The target is the archaeal CO dehydrogenase/acetyl-CoA synthase complex subunit epsilon.

Target sequence: MVMRPVPWQTGEICGPDSAKSLNKATQLKRDFTKAKSPLLIVGSDAVGMTHGKGDMIDYAIALSEAGKIPVVATGGAIKAFIEKGFEGAKSMGAMELANYLQDESWKGPHGKGPHDLILVYGIPYYMQWTLLSAVMNFGTHLRTISLGRYYQPHADWSFPNMKEKQWHEILDEILESLGGGK

Starting minibinder: HLSSEEIEESYEKLYTALMNGDEDEFLKNIGRILKAFNLPLSEEEIRNEFQQLFEQLKEFLKEDPGAIKKKMFISDMKQFIKLLVQMYKKRNQ

Computed backbone of the complex, before any changes:
């Protein structure tokens, strides 16, 4: 009998997994078309991170409105949504989210679940890594797209490390694909 | 097992290893901390999972050398480890 490693070693934290490299918005068409209940998770690093004439909180609002995607804010990001007049965001901690995302029956803080597609950015890098790792290992009912500028290996889709201009251009293409940015 | 003081020293060594670009020391101290919480990963498993974290943190430092402050890094790494331990304990219930 082959000795098994501890439970979380058996693929929960196995070797460098490779997210599919996201280089064009059209690569996400199938995921957006098939998603029944997407969820957007936005962390505090999005506050004041320039994008267009605003910041990445403005991008989250636009994405949410275009795709009818409920928003969860982590850390102190909820205040920025409120200050911009967006009332639809709900606040949750990253650890709380990681626990709830593992539960296939979780309806989300808006009651619009169970969710099937997670879009995420703006959480500090290592915390976003941990959230995505938890989903990869324990939330296998979910597909994940990391919209952050830096590569996240445990997402299903991730940008490679990108220059800021290239990153913004693709984010705009993704928003346009959902009917936003007009 | 490591005392509270020895665990704290291991977190400080993570920061020092990152700032020195010392991958081996970084991975070694990750392993020590995880072992102290009863998550003994093999050297290969630690490298496979955390080598990319190290490389991405280095990439962030190249773009902004002042971006990673010691106190914040250690606090954030402690939260990271707590999340990992919590997920493992939940799986064993």
């Amino acid at each position: 009998m082959v000795m098994r490693p501890v439970p979380w070693q058996t693929g929960e934290i196995c070797g460098p997994d490779s997210a599919k490299s996201l280089n064009k918005a059209t690569q996400l068409k199938r995921d957006f078309t098939k998603a029944k209940s997407p969820l957007l998770i936005v962390g505090s690093d999005a506050v004041g991170m320039t994008h267009g004439k605003g910041d990445m909180i403005d991008y989250a609002i636009a994405l949410s409105e275009a795709g009818k995607i409920p928003v969860v804010a982590t850390g102190g990001a909820i205040k920025a949504f409120i200050e911009k007049g967006f009332e639809g965001a709900k606040s949750m901690g990253a650890m709380e989210l990681a626990n709830y995302l593992q539960d296939e029956s979780w309806k989300g803080p808006h009651g619009k679940g169970p969710h099937d597609l997670i879009l995420v950015y703006g959480i500090p890098y290592y915390m976003q890594w941990t959230l995505l790792s938890a989903v990869m290992n324990f939330g296998t009912h979910l597909r994940t797209i990391s919209l952050g500028r830096y590569y996240q290996p445990h997402a299903d889709w991730s940008f490679p490390n990108m220059k800021e201009k290239q990153w913004h251009e693709i984010l705009d293409e993704i928003l346009e694909s959902l009917g936003g940015g007009k | 097992h490591l005392s509270s003081e020895e665990i704290e020293e291991s977190y400080e060594k993570l920061y020092t290893a990152l700032m020195n670009g010392d991958e081996d020391e970084f991975l070694k101290n990750i392993g020590r901390i995880l072992k102290a919480f009863n998550l003994p990963l093999s050297e290969e498993e630690i490298r496979n999972e955390f080598q990319q974290l190290f490389e991405q943190l280095k990439e962030f430092l190249k773009e902004d050398p002042g971006a990673i402050k010691k106190k914040m890094f250690i606090s954030d790494m402690k939260q990271f480890i707590k999340l990992l331990v919590q997920m493992y304990k939940k799986r064993n219930q």

All structures and binding effects described here were predicted by computation, and none was measured.

## Variant 1

E45D+E49Y+L53D was predicted to be deleterious relative to the starting design, which remained the template, or best design so far. Binder L53 had packed against target Y126 and W129, and binder E49 against target I13. The variant had no reliable pose, but a charge facing two aromatic rings is a plausible cost.

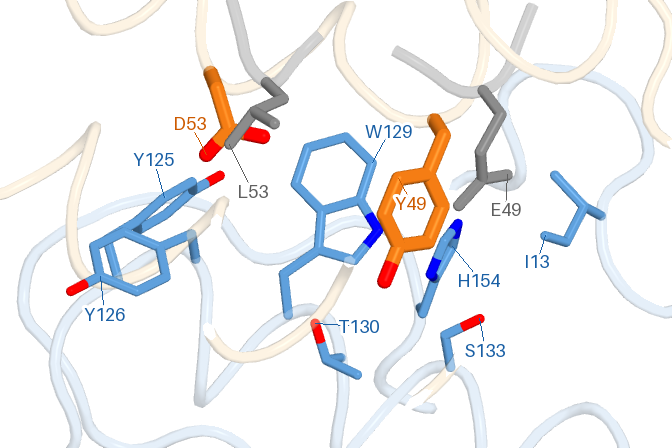
E49Y+L53D overlaid on the template pose near target I13, Y126 and W129, with old side chains gray, new ones orange and target residues blue. In every panel, a dashed line is a polar contact in that particular model; a bond that most other predictions lack is treated as absent in the text.

## Variant 2

With L41V+L53F+R91Y, computed binding went down. Binder R91 had rested on target F138, while binder L41 only grazed target Q9. The new contacts were uncertain. Phenylalanine kept binder position 53 hydrophobic, so shape may matter there, although either other substitution could be responsible.

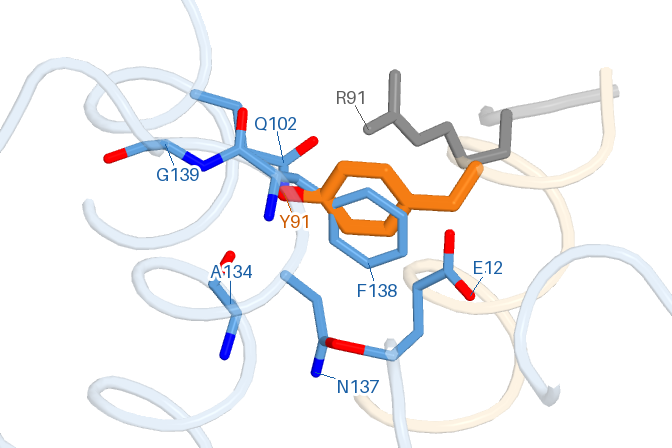
R91Y overlaid on the template pose near target N137 and F138.

## Variant 3

E63Q+D76F+Q86T gave a predicted loss. In the template, binder E63 formed a salt bridge with target R149 and a hydrogen bond with target Y150, and binder D76 hydrogen-bonded to target Y126. Removing both carboxylates may explain why the variant found no dependable placement.

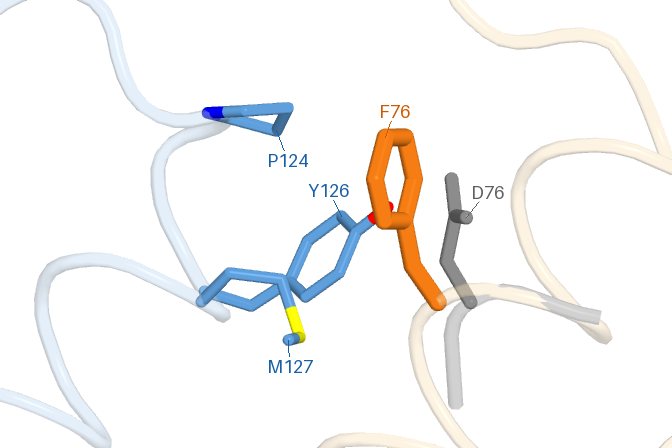
D76F overlaid on the template pose near target P124, Y126 and M127.

## Variant 4

The modelled interaction got weaker with S42D+L53Y+Q56Y. Binder Q56 had lain against target Y125 and Y151 and hydrogen-bonded to target N161. Two tyrosines one turn apart on binder helix 3 may have crowded this aromatic surface, though the pose was too uncertain to tell.

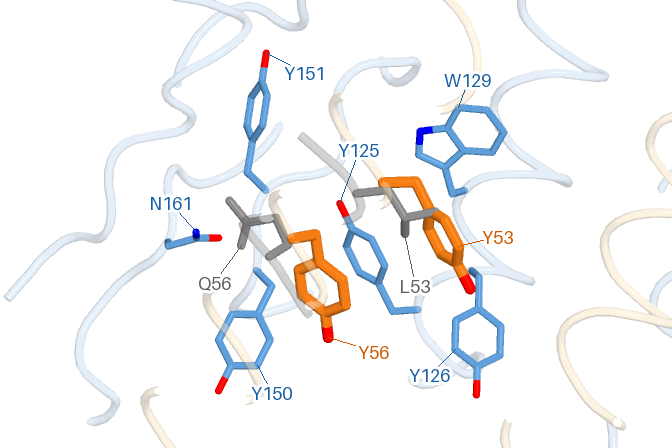
L53Y+Q56Y beside target Y125, Y126, W129 and N161.

## Variant 5

L39E+E49R+L84V was predicted to be harmful. These binder positions had contributed little: L39 had no stable contact, L84 brushed target W8 and I13, and E49 leaned on target I13. No trustworthy pose emerged, and the old contacts do not explain the loss.

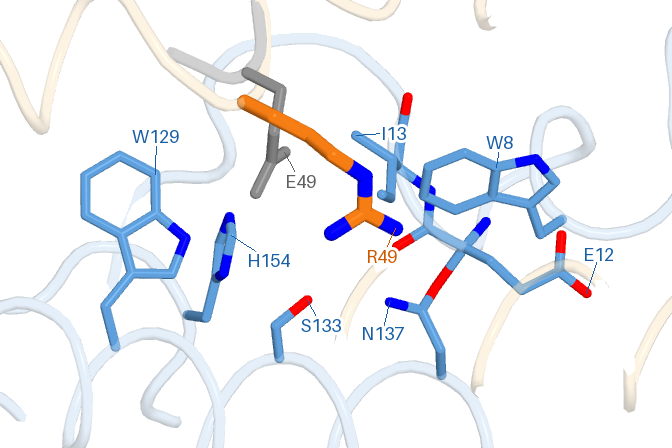
E49R overlaid on the template pose near target W8, I13 and W129.

## Variant 6

Computed binding fell with E45D+Q56H+R91K. Both charges were conserved, yet the binder could not be placed reliably. Histidine may be unable to reproduce the hydrogen bond from binder Q56 to target N161, and lysine lacks the flat guanidinium group that could suit target F138.

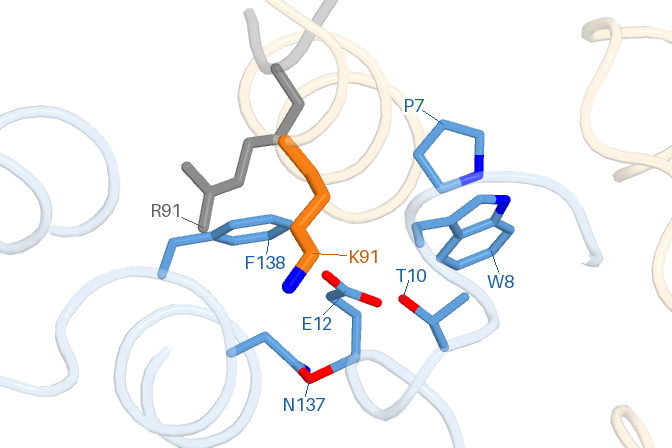
R91K overlaid on the template pose near target W8, N137 and F138.

## Variant 7

Q52E+E55R+M72Q was predicted to be beneficial, and the variant became the template. Binder E52 kept the glutamine's packing against target W129 and P153 but left target P16. Binder positions 55 and 72 had no stable contact before or after.

The pose shifted: binder E49 gained a hydrogen bond to target S133, binder E45 reached target W8, and binder L84 replaced F80 and L83 against target T130. The salt bridge to target R149 was lost. The benefit may reflect this repositioning and cannot be assigned to one substitution.

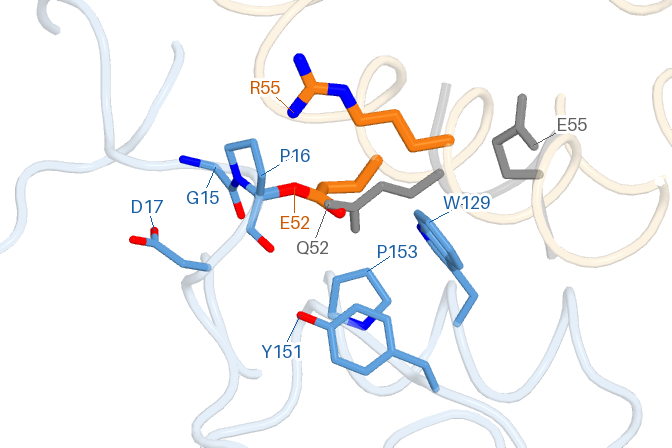
Q52E+E55R with target P16, W129 and P153.

## Variant 8

E45K+L57I+F60D brought a large predicted loss against the new template. Binder F60 had packed against target Y125 and Y150, and binder E45 against target W8. No reliable pose remained. Aspartate at binder position 60 is a likely contributor, since it offers the tyrosines little nonpolar surface.

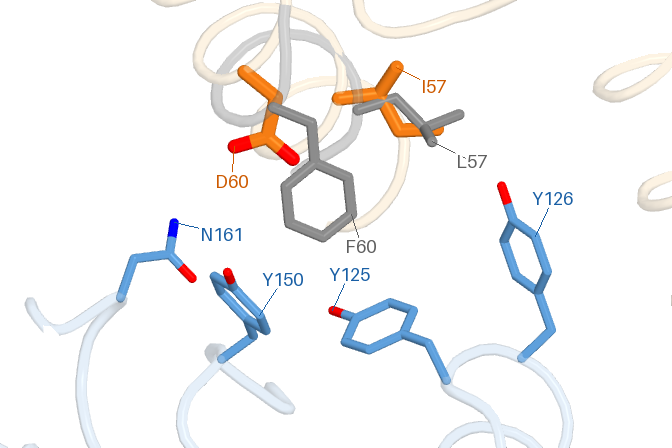
L57I+F60D overlaid on the template pose near target Y125, Y126 and Y150.

## Variant 9

With E52M+Q56H+E59S, the modelled interaction got much weaker. The substitutions removed the binder's acid beside target W129 and P153, along with its glutamine bonded to target N161. Either could matter, but the new contacts could not be resolved.

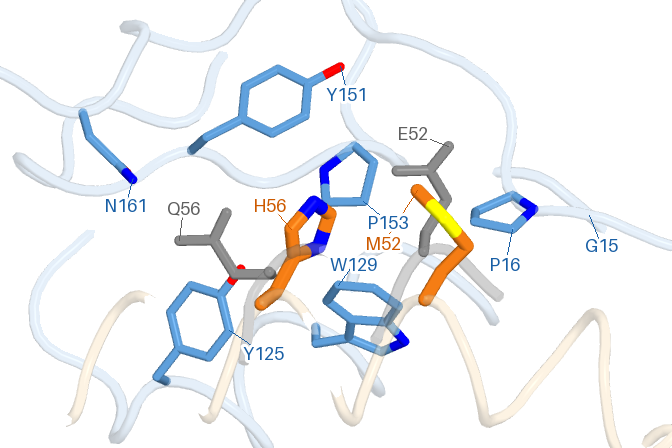
E52M+Q56H beside target Y125, W129, P153 and N161.

## Variant 10

E45K+E52Q+M87F lowered computed binding. In a shifted pose, binder position 45 traded target W8 for a hydrogen bond to target N137. Binder F87 reached target N99, Q102 and F138, but binder positions 84 and 87 both left target T130, and binder Q52 lost target P153. The added contacts apparently did not compensate.

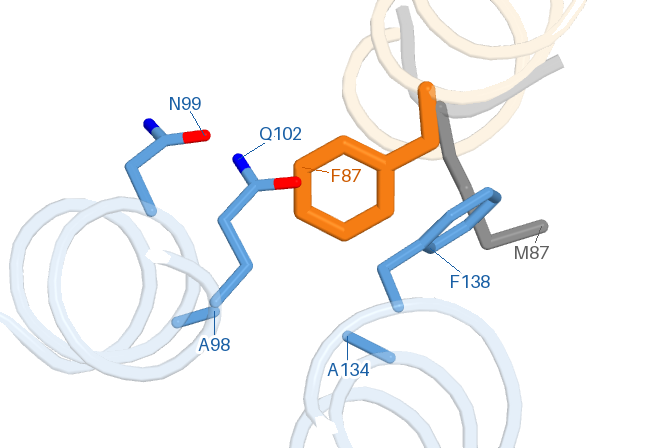
M87F near target N99, Q102, A134 and F138, with the template overlaid on the new pose.

## Variant 11

E45V+Q56M+R91I was predicted to be strongly deleterious. Three polar binder residues, previously against target W8, Y125 and F138 respectively, became hydrophobic, and the pose became uncertain. Aromatic neighbours need not favor greasier partners: methionine, for example, is a poor substitute for glutamine in a hydrogen bond to target N161.

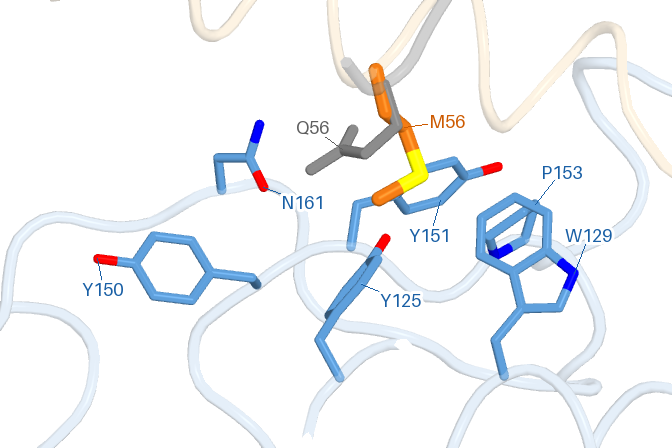
Q56M overlaid on the template pose near target Y125, Y151 and N161.

## Variant 12

Computed binding dropped sharply with E45Y+D76M+N92V. Binder E45 had touched target W8 and binder D76 target Y126, whereas binder N92 had no lasting partner. As in variant 3, a hydrophobic residue at position 76 accompanied an unreliable pose, suggesting that the target tyrosine prefers a polar neighbour there.

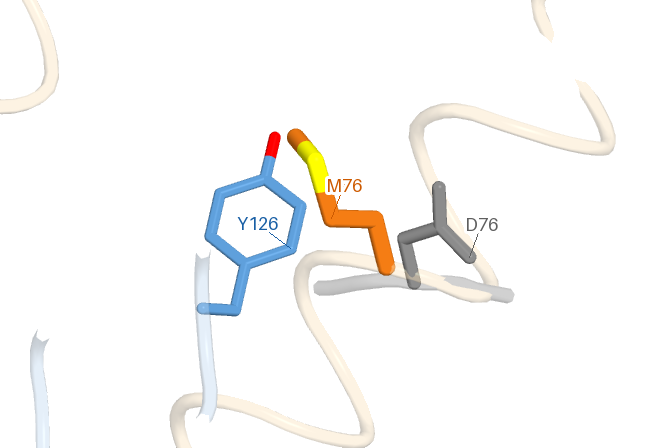
D76M overlaid on the template pose beside target Y126.

## Variant 13

For E49P+E63D+L84F, the predicted loss was large. Binder E49 had hydrogen-bonded to target W129, S133 and H154. Proline cannot make those bonds and may distort helix 3, while binder F84 may be too bulky beside target T130. Without a dependable pose, both explanations remained tentative.

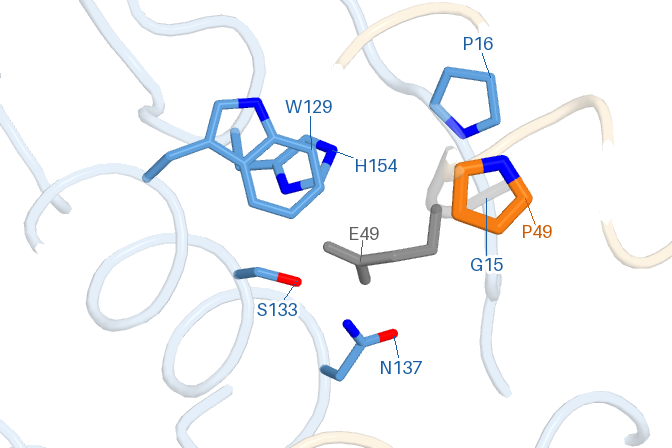
E49P beside target W129, S133 and H154.

## Variant 14

F60L+L84Q+M87H weakened the modelled interaction. Binder L60 kept target Y150 but lost Y125, binder Q84 only skimmed target T130, and binder position 87 moved from target T130 and A134 to F138. The shifted pose also lost the hydrogen bond to target S133. Poorer nonpolar packing on both helices probably contributed.

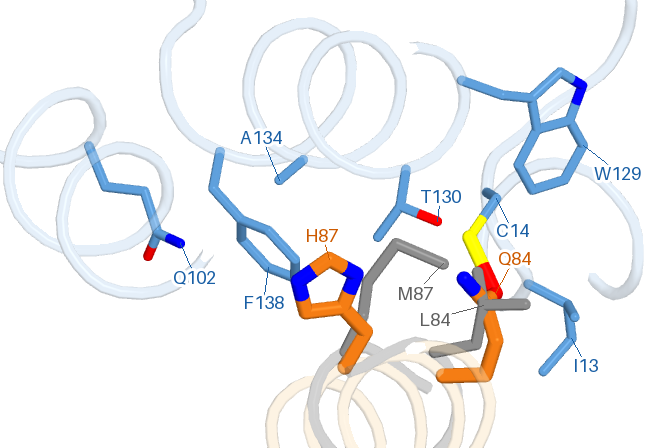
L84Q+M87H near target T130, A134 and F138, with the template overlaid on the new pose.

## Variant 15

E45W+E52D+F60H was predicted to be harmful. Binder W45 found no stable partner, binder D52 hydrogen-bonded to the backbone of target G15, and binder H60 retained target Y125 and Y150. The pose moved, restoring the salt bridge to target R149 but breaking the bond from binder Q56 to target N161, perhaps an unfavorable exchange.

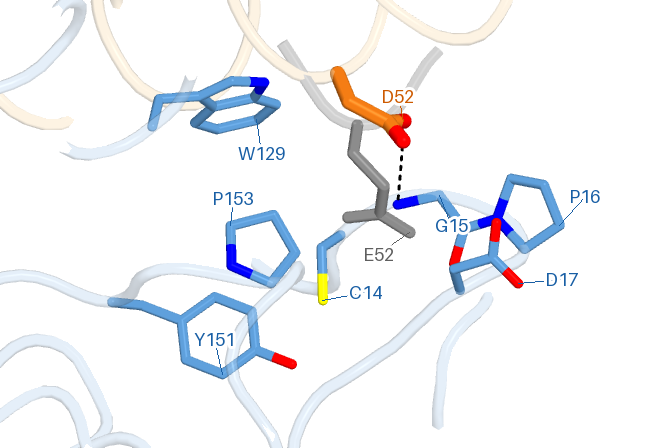
E52D beside target G15, W129 and P153.

## Variant 16

With F60I+E63D+F80M, computed binding went up greatly, and this variant became the template. Binder I60 retained target Y125 and Y150. Binder D63 formed a salt bridge with target R149 and a hydrogen bond with target Y150, which the glutamate had only grazed. Binder position 80 moved from target Y126 and W129 to T130.

As the pose shifted, binder F50 reached target W129 and binder L53 and L57 reached target Y125, although the bond to target S133 was lost. Replacing two rigid rings may have let the helices settle better. E63D also appeared in variant 13, so it guaranteed no gain, and the credit belongs to the combination.

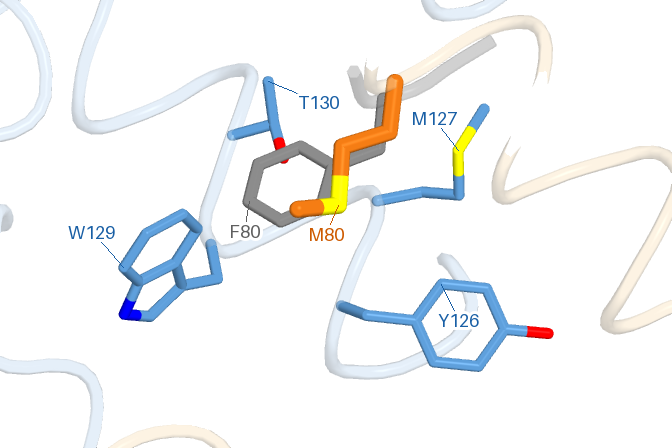
F80M near target Y126, W129 and T130, with the previous template overlaid on the new pose.

## Variant 17

L39I+D63H+Y88R made the modelled interaction far weaker. Binder H63 gave up target R149 and Y150 for N161, M162 and K163, and binder R88 scarcely reached target W8, where the tyrosine had packed. The shifted helix 3 also lost contacts with target Y125, Y126 and W129, suggesting that the salt bridge had helped position it.

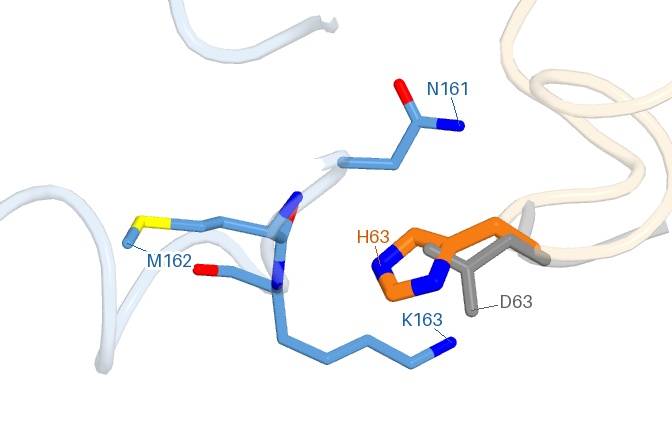
D63H near target N161, M162 and K163, with the template overlaid on the new pose.

## Variant 18

Q56H+M87V+R91K produced a predicted loss. Binder H56 packed against target Y125 and Y151 but lacked the bond to target N161. The shorter binder V87 no longer reached target W8, and binder K91 exchanged target P5 and V6 for a hydrogen bond to target N137. Reduced side-chain reach may have been the common cost.

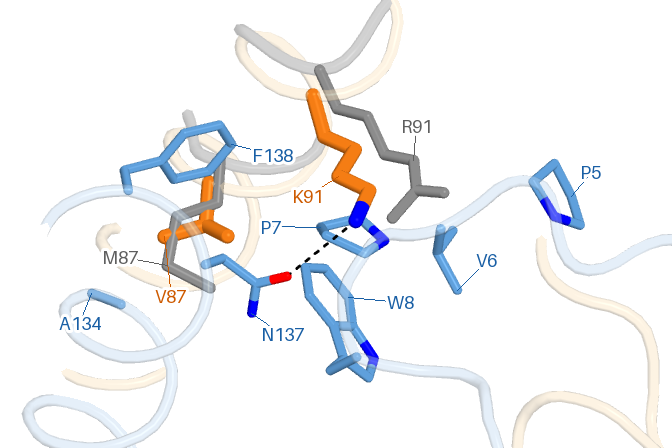
M87V+R91K beside target P5, V6, W8, N137 and F138.

## What the predictions favor

The best design overall was variant 16, carrying Q52E+E55R+F60I+E63D+M72Q+F80M, with a confidently modelled interface and much stronger predicted binding than the start.

Final sequence: HLSSEEIEESYEKLYTALMNGDEDEFLKNIGRILKAFNLPLSEEEIRNEFQELFRQLKEILKDDPGAIKKKQFISDMKQMIKLLVQMYKKRNQ

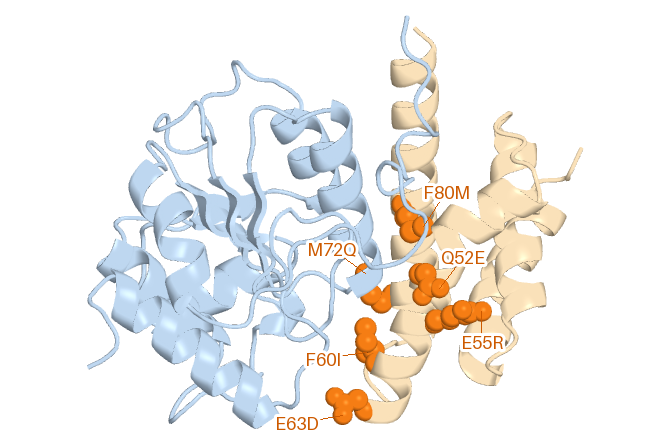
The final complex, with the target pale blue, the binder pale orange and the substituted side chains as orange spheres.

Binder helices 3 and 4 carried the interface. Because substitutions always came in groups, preferences at single positions are inferences.

On helix 3, the predictions favor hydrophobic binder residues F50, L53, L57 and I60 against the target's aromatic patch of Y125, Y126, W129 and Y150. They also favor two polar anchors: binder Q56 for target N161, and an acid, binder D63, for target R149 and Y150. Glutamates at binder positions 49 and 52 appear worth keeping.

On helix 4, they favor binder D76 as a hydrogen-bond partner for target Y126, and nonaromatic, hydrophobic binder M80, L83 and L84 around target T130. Long, flexible binder M87 spanned target W8, A134 and F138, supported by binder Y88 on target W8 and binder R91 on target P5, V6 and F138.

The predictions argue against aspartate at binder positions 53 and 60, aromatic rings at 53, proline within helix 3, removing the acids at 63 and 76, and replacing Q56, M87 or R91, even with similar side chains.